# Fitting a minibinder to UPF0102 protein HOI92_03280

The binder covers one face of a helix in UPF0102 protein HOI92_03280, from Alphaproteobacteria, along with a neighbouring loop and strands. This surface mixes nonpolar side chains with lysines and arginines.

Target: MTRKQRQTAEKQGRMAEHLVAFRLRCKGWRMLQSRYRSAYGEIDLIMQKPQRLLFVEVKYTSQTDDDALEQILPASRQRRRIYDTANYFLSEHPAMNLYEMRFVVALVRPYGRIRFIEDHFFDTI

Starting binder: MSEEERREWAREIIEFMRAIAEFAKSFVGDDDPEFRRAVASFRRTLLRAARSGNREEVEESFDREVQVLFEWMERRQEEEQ

Co-folded model of the target and the binder:
């Protein structure tokens, strides 16, 4: 509706990214990039563990119940863009060339609760 | 957890709490003494948990304090309506 409502939604999205990054830090991940952009697209968070990379898309929902997984996971076109952007990241960081790549959606629910849903679609590529 | 890792944790908690405070300030205003106390309590609780060297304790404290802060923020917004 208004400029104020758009600004609030943008701030909620940025807060969601901070919450997710901190939660992943608690789980032993370290941040490499936030809002990493390429000609192919953008990835919200890129996190690292020894020999592992995690590519994270952050989504906010007002729902408290489980939703259909198709609504949570990216559509095919967005998956292609995420994959191409992740490969571009690796081209700039050749030392990580052999790292295991994992892709997740971090679903931020009301009251800051976070659910991680791994997108196994990328395992088949 | 080494002493260097604990110091790094404390630094990361402080930076995270700055981001949380800036968000909450932009959402509800920055002059409320209750808001300032809630943020300080959040930071203190996380730092206390981090001294244990146990990431699970930090994560549990994070989950509790995030919920508390968001419930407070939503209550304040409803009162301003």
């Amino acid at each position: 509706m208004t400029r104020k409502q758009r600004q609030t939604a943008e701030k909620q999205g940025r807060m969601a990214e901070h919450l997710v990054a901190f939660r992943l830090r608690c789980k032993g991940w370290r941040m490499l990039q936030s809002r990493y952009r390429s000609a192919y697209g953008e990835i919200d968070l890129i996190m690292q563990k020894p020999q592992r990379l995690l590519f994270v898309e952050v989504k906010y929902t007002s729902q408290t119940d489980d939703d259909a997984l198709e609504q949570i996971l990216p559509a095919s076109r967005q998956r292609r863009r995420i994959y191409d952007t992740a490969n571009y990241f690796l081209s700039e960081h050749p030392a990580m060339n052999l790292y295991e790549m994992r892709f997740v959606v971090a679903l931020v629910r009301p009251y800051g609760r976070i659910r991680f849903i791994e997108d196994h679609f990328f395992d088949t590529i | 957890m080494s002493e260097e890792e604990r110091r790094e944790w404390a630094r990361e908690i402080i930076e995270f709490m700055r981001a949380i405070a800036e968000f909450a300030k932009s959402f509800v205003g920055d002059d409320d003494p209750e808001f300032r106390r809630a943020v300080a309590s959040f930071r203190r609780t996380l730092l206390r948990a981090a001294r244990s060297g146990n990431r699970e304790e930090v994560e549990e404290s994070f989950d509790r304090e995030v919920q508390v802060l968001f419930e407070w923020m939503e209550r304040r917004q409803e009162e301003e309506q």

The helical, 81-residue binder lays its first and third helices against target M15, L19, F22 and C26, with salt bridges to target R23, R25, K27 and R30. Structures and binding outcomes alike are computed, reflecting how a model scores each variant's interface. Every mutant is built on, and compared with, the current lead.

## W9→F/F23→L

What follows from shrinking two aromatic residues in the binder's first helix?

Prediction: The pair is expected to enhance affinity and becomes the current lead. F9 keeps tryptophan's contacts with target F22, R25 and C26. L23 still meets target K11 and M15, exchanging Q12 for R14, while binder F27 picks up target Q12 and M15. Smaller side chains may let the helix settle closer, though neither change is tested alone.

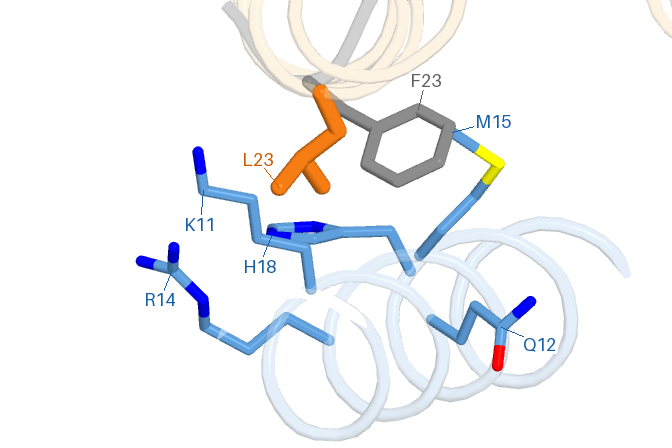
F23→L beside target K11, Q12, R14, M15 and H18, with the old side chain gray, the new one orange and target residues blue. Dashes in these pictures mark polar contacts in a single prediction; the description keeps to bonds found in a majority of the models.

## E12→M/E71→R

How does the binder fare when two glutamates become methionine and arginine?

Prediction: It is inferior by the score. M12, in the first helix, reaches target F22 but cannot keep the salt bridge to target R25, and binder F9 loses contact with both. R71, in the third helix, touches target Y111 as glutamate does. The lost charge pair is a plausible cause.

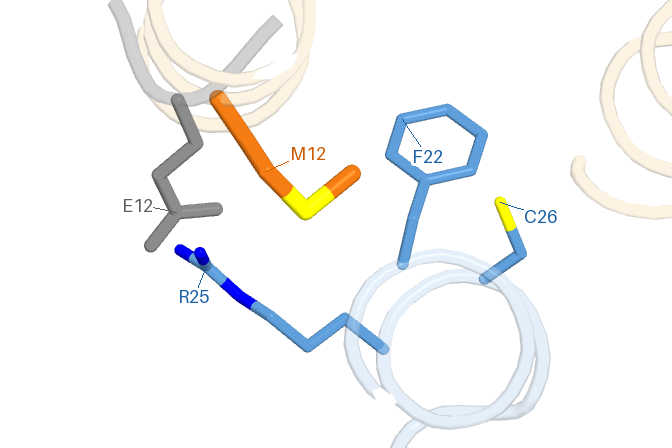
E12→M with target F22, R25 and C26.

## E5→D/E12→M

What if that methionine accompanies a shorter acid near the binder's N-terminus?

Prediction: This mutant is expected to reduce affinity. Neither residue at position 5 steadily touches the target. M12 again gives up the bridge to target R25, and binder E8 loses its own to target R30. The repeat points toward E12→M as the liability.

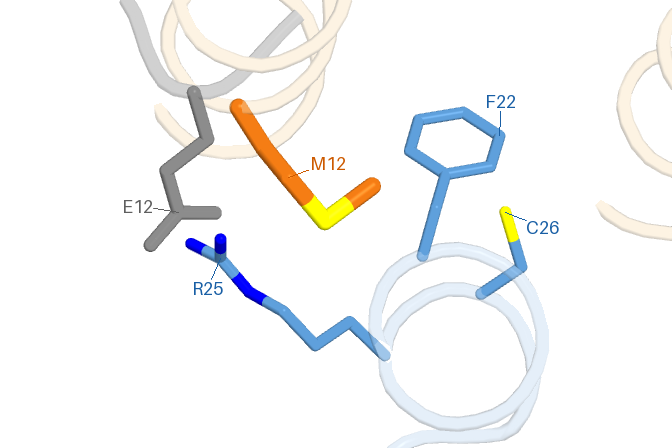
E12→M near target F22, R25 and C26.

## L23→Q/E59→A

What do glutamine in the first helix and alanine in the third do?

Prediction: Together they are predicted to be harmful. Q23 hydrogen-bonds to target H18 and retains M15, but leaves K11 and R14. A59 hardly reaches the target, forfeiting salt bridges to its R23 and K27. Either loss could outweigh the new bond.

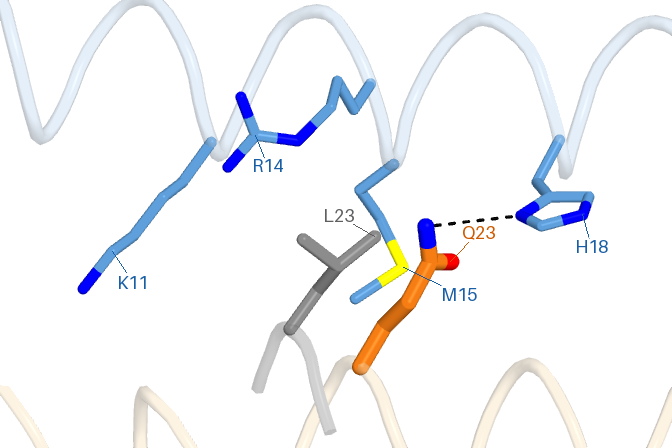
L23→Q with target K11, R14, M15 and H18.

## V66→A/E74→Y

How does trimming one third-helix residue and enlarging another turn out?

Prediction: Affinity is expected to fall. V66 rests against target L19 and G112, whereas alanine only grazes L19 and Y111, probably leaving a gap. Y74 meets target Y111, which glutamate already does.

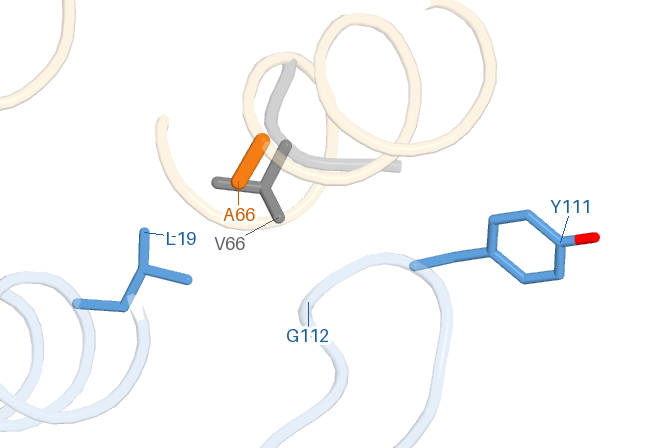
V66→A with target L19, Y111 and G112.

## L23→D/V66→W

What happens with an acid and a large ring on opposite helices?

Prediction: The mutant is far inferior by the score. D23 gains a salt bridge to target R14 and a hydrogen bond to H18, but sits against nonpolar M15. W66 keeps target L19 and trades G112 for M15. Binder F9 and V58 both lose target F22, suggesting that the added charge or bulk disturbs the wider fit.

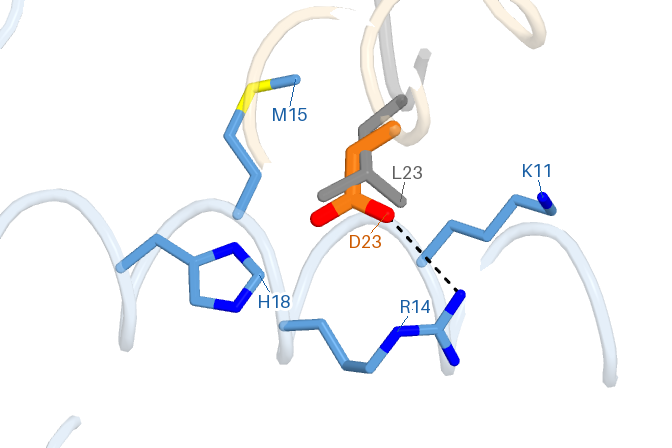
L23→D with target K11, R14, M15 and H18.

## V58→I/E71→R

What comes of a slightly longer nonpolar residue and a charge reversal in the third helix?

Prediction: The combination is predicted to be helpful and becomes the current lead. I58 keeps target C26 but loses F22, and R71 stays on target Y111. Binder F62, Q67 and E74 gain target C26, R113 and P110, respectively, although binder E59 loses its bridge to target K27. The helix may sit more favorably overall. E71→R also appears in an inferior mutant, so its own contribution is unclear.

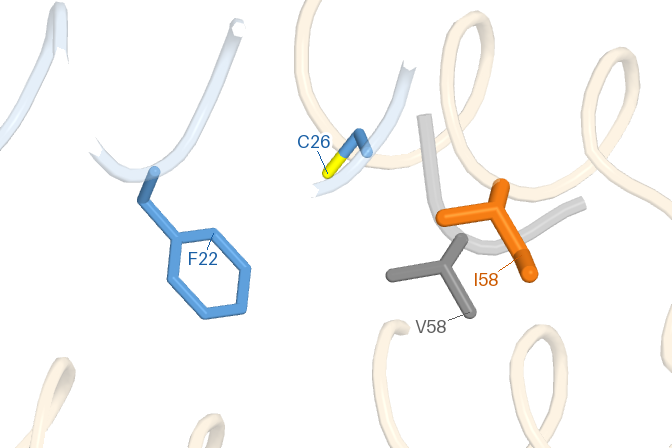
V58→I with target F22 and C26.

## F9→N/I13→E

What is the effect of making two first-helix residues polar?

Prediction: A large drop in affinity is expected, and the model cannot place the binder reliably. In the current lead, F9 and I13 both cover target F22. An amide and an acid probably make poor partners for that ring.

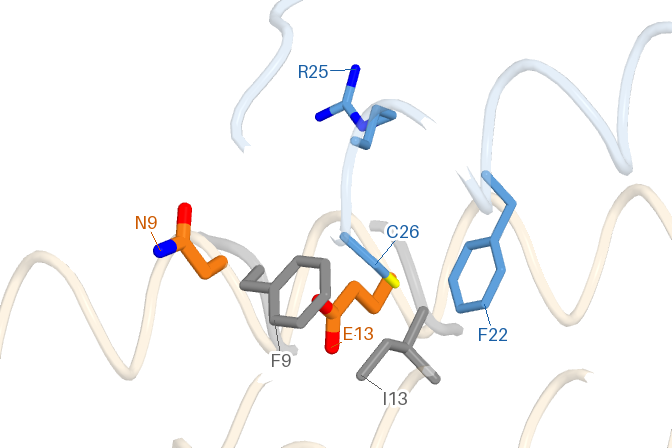
F9→N/I13→E with target F22, R25 and C26.

## F9→D/Q67→T

How do aspartate at binder position 9 and threonine at 67 compare?

Prediction: They are far inferior by the score, with no dependable binding arrangement. The changes remove the ring lying on target F22, R25 and C26, and the glutamine hydrogen-bonded to target R113. Both polar replacements of F9 accompany a collapse, suggesting a need for nonpolar bulk.

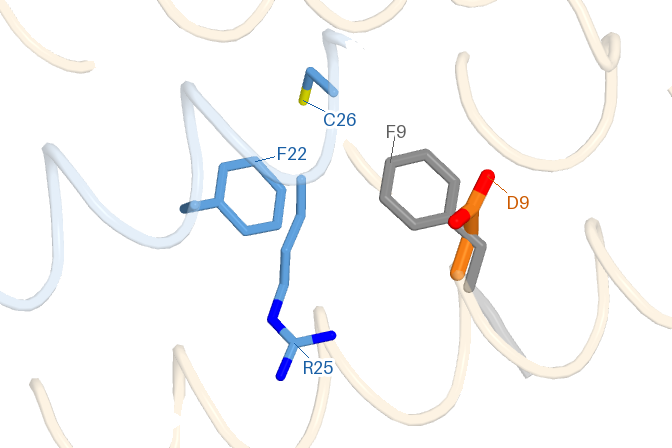
F9→D with target F22, R25 and C26.

## F16→L/L46→I

What about two swaps among the binder's nonpolar residues?

Prediction: These are predicted to be harmless, but bring no clear gain and are not kept. L16 preserves phenylalanine's contacts with target H18, L19 and F22, so a ring seems optional here. In the second helix, L46 only brushes target F22 and I46 makes no lasting contact. Binder E8 takes over from E12 in bridging to target R25.

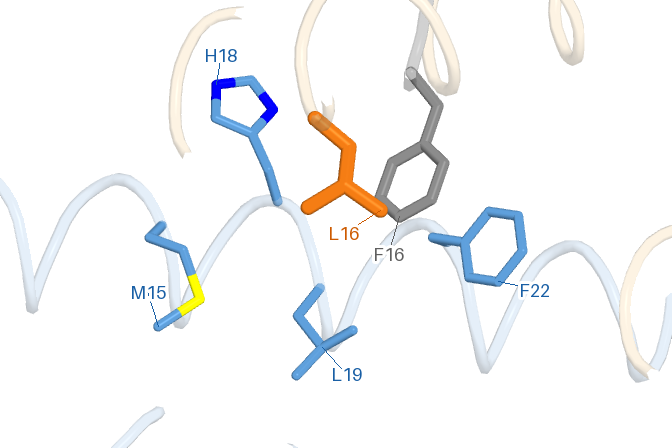
F16→L with target M15, H18, L19 and F22.

## S26→A/D63→Q

What follows when the binder gives up a hydroxyl and a negative charge?

Prediction: The pair is expected to reduce affinity sharply. A26 touches target K11 just as serine does. Q63, however, loses aspartate's packing and salt bridge with target R23, while binder I58 and F62 leave target C26. D63 may anchor the third helix, though its change is not isolated.

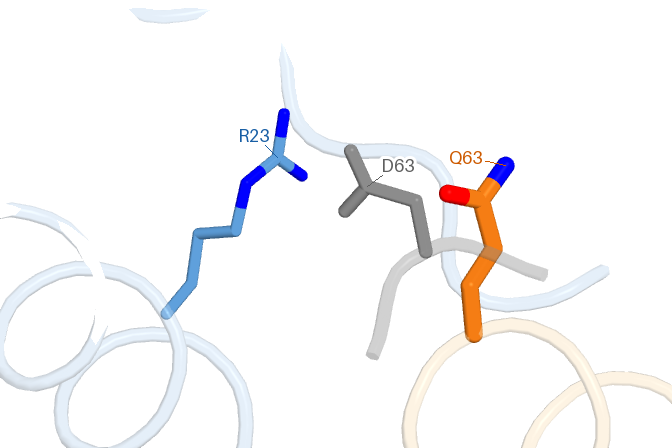
D63→Q with target R23.

## L23→Q/V66→M

How does glutamine at binder position 23 fare alongside methionine at 66?

Prediction: This mutant is inferior by the score. Q23 again hydrogen-bonds to target H18, now losing both R14 and M15. M66 keeps target G112 and adds L19, but binder F62 loses that leucine. The hydrogen bond seems a poor substitute for L23's packing.

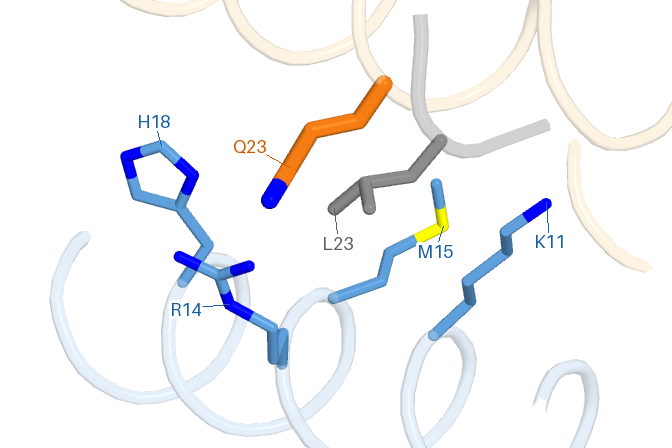
L23→Q near target K11, R14, M15 and H18.

## E12→I/L23→G

What do isoleucine and glycine do in the first helix?

Prediction: They are predicted to be harmful. Like methionine, I12 touches target F22 and R25 without a salt bridge. G23 loses target R14 and scarcely reaches M15. Glycine may also loosen the helix.

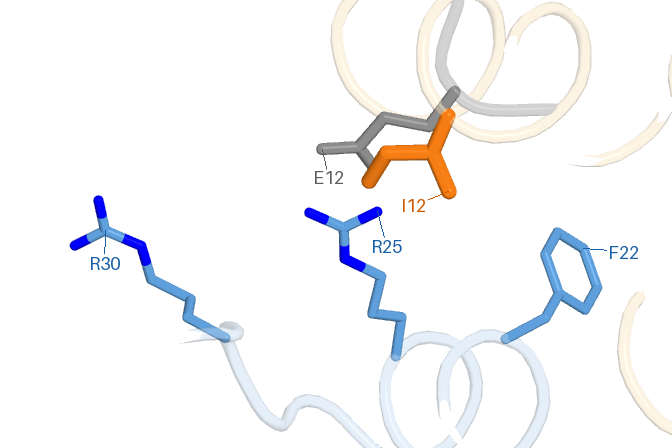
E12→I with target F22, R25 and R30.

## F27→W/E74→S

What results from a larger ring and a shorter polar residue at one end of the interface?

Prediction: Affinity is expected to stay about level, and the current lead stands. W27 holds target Q12 and M15 but releases T8 and K11. S74 loses target P110 and the hydrogen bond to Y111's backbone. These outer contacts appear dispensable, unless the changes offset each other.

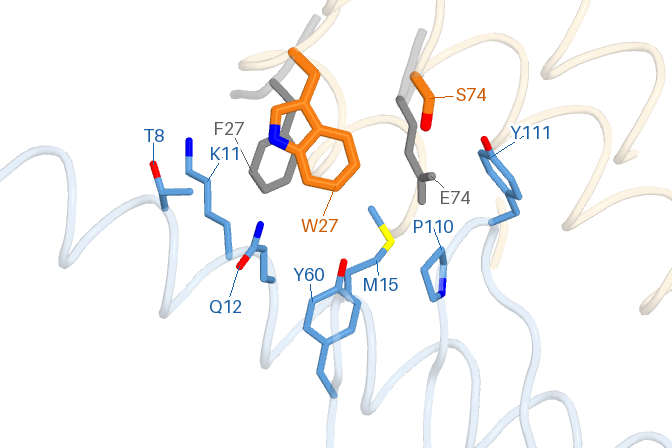
F27→W/E74→S with target T8, K11, Q12, M15, Y60, P110 and Y111.

## F27→T/F70→Y

What if two binder phenylalanines become hydroxyl-bearing residues?

Prediction: The result is far inferior by the score. T27 loses the ring's contacts with target T8, K11, Q12 and M15. Y70 retains target M15, L19, Y111 and G112. Lost bulk at 27 is the visible explanation, but burying tyrosine's hydroxyl could also be costly.

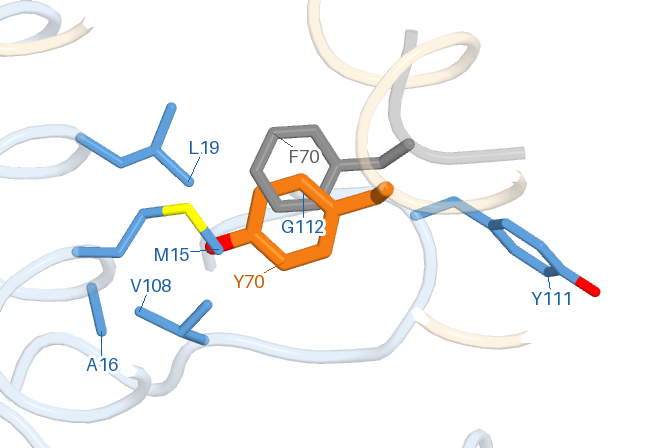
F70→Y with target M15, A16, L19, V108, Y111 and G112.

## F62→I/E74→M

How does the third helix respond to isoleucine and methionine?

Prediction: The pair is predicted to be very harmful, leaving the binder's position uncertain. F62 spans target L19, F22, R23 and C26, a patch isoleucine may be unable to fill. E74 meets target P110 and Y111, but its earlier replacement by serine is tolerated, so suspicion falls mainly on F62→I.

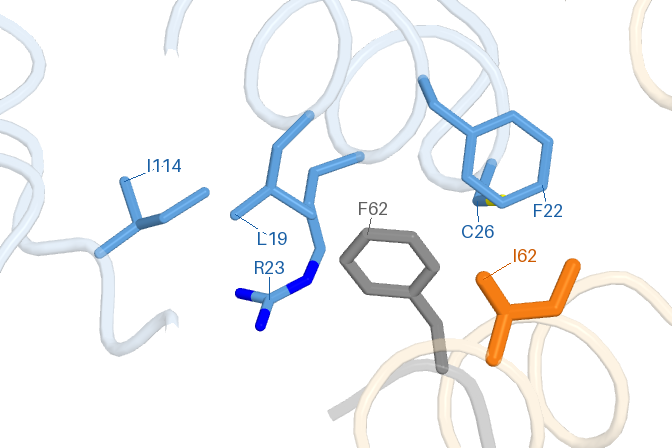
F62→I with target L19, F22, R23, C26 and I114.

## E8→Y/F70→V

What happens when the first helix gains a ring and the third loses one?

Prediction: Expected affinity falls steeply. Y8 lies against target R30 without glutamate's salt bridge. V70 keeps target Y111 and G112 but no longer reaches M15 or L19. Both the missing charge pair and the uncovered nonpolar surface could contribute.

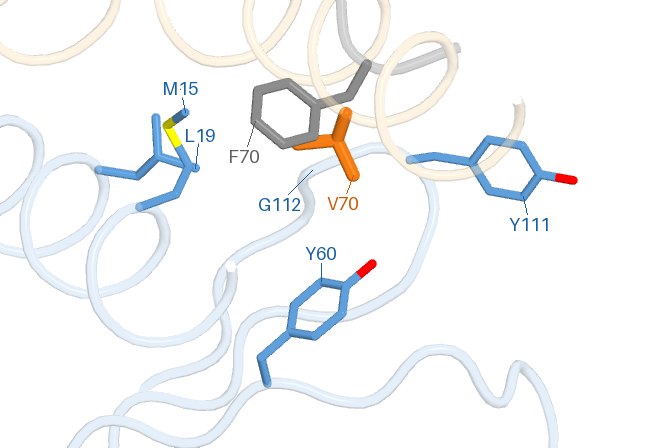
F70→V with target M15, L19, Y60, Y111 and G112.

## E12→L/I58→D

What comes of making binder position 12 nonpolar and position 58 acidic?

Prediction: The mutant is expected to reduce affinity greatly, and no reliable complex emerges. L12 cannot form a salt bridge with target R25, while D58 puts charge where isoleucine covers target C26. Other nonpolar residues at 12 accompany milder setbacks, so D58 may add to the damage.

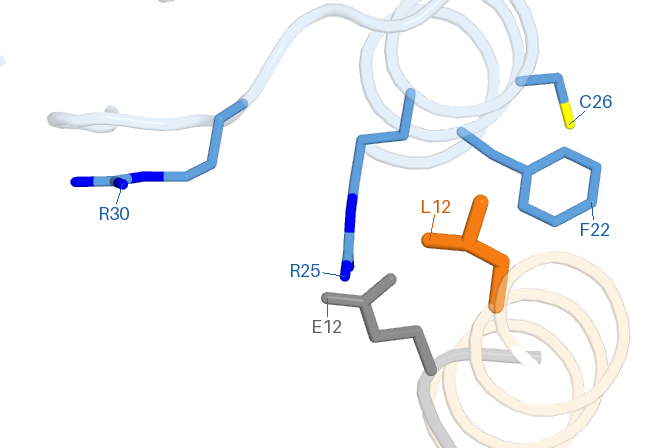
E12→L with target F22, R25, C26 and R30.

## The resulting design

The best design carries W9→F/F23→L/V58→I/E71→R. It is far superior to the start by the score, with a confidently predicted interface.

Final binder: MSEEERREFAREIIEFMRAIAELAKSFVGDDDPEFRRAVASFRRTLLRAARSGNREEIEESFDREVQVLFRWMERRQEEEQ

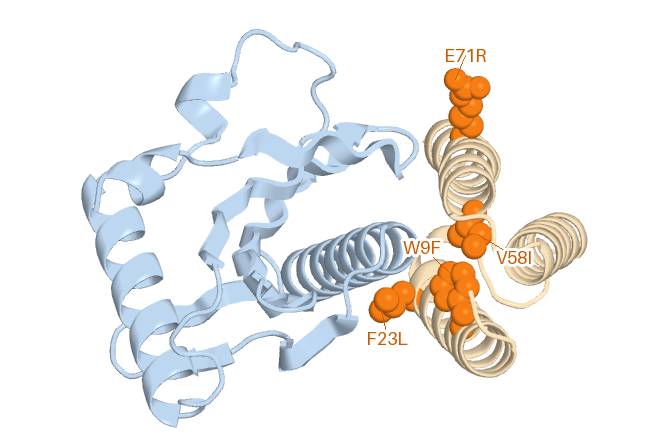
The final complex, with the target pale blue, the binder pale orange and side chains that differ from the start as orange spheres.

## What this target wants

Because changes come in pairs, individual preferences are inferences. The predictions favor nonpolar cover over target M15, L19, F22 and C26. On the binder, that means phenylalanine at 9, 62 and 70, an aromatic ring at 27, leucine at 23, and branched nonpolar residues at 13, 58 and 66. Position 16 accepts phenylalanine or leucine.

Around this core, the predictions favor acids facing target arginines, especially binder E12 with target R25 and binder D63 with target R23, and possibly binder E8 and E59 too. Binder position 74 appears less demanding.

They argue against neutralizing those acids, replacing the rings at 27, 62 or 70 with small side chains, and putting polar residues at binder positions 9, 13, 23 or 58, even where a new hydrogen bond or salt bridge forms.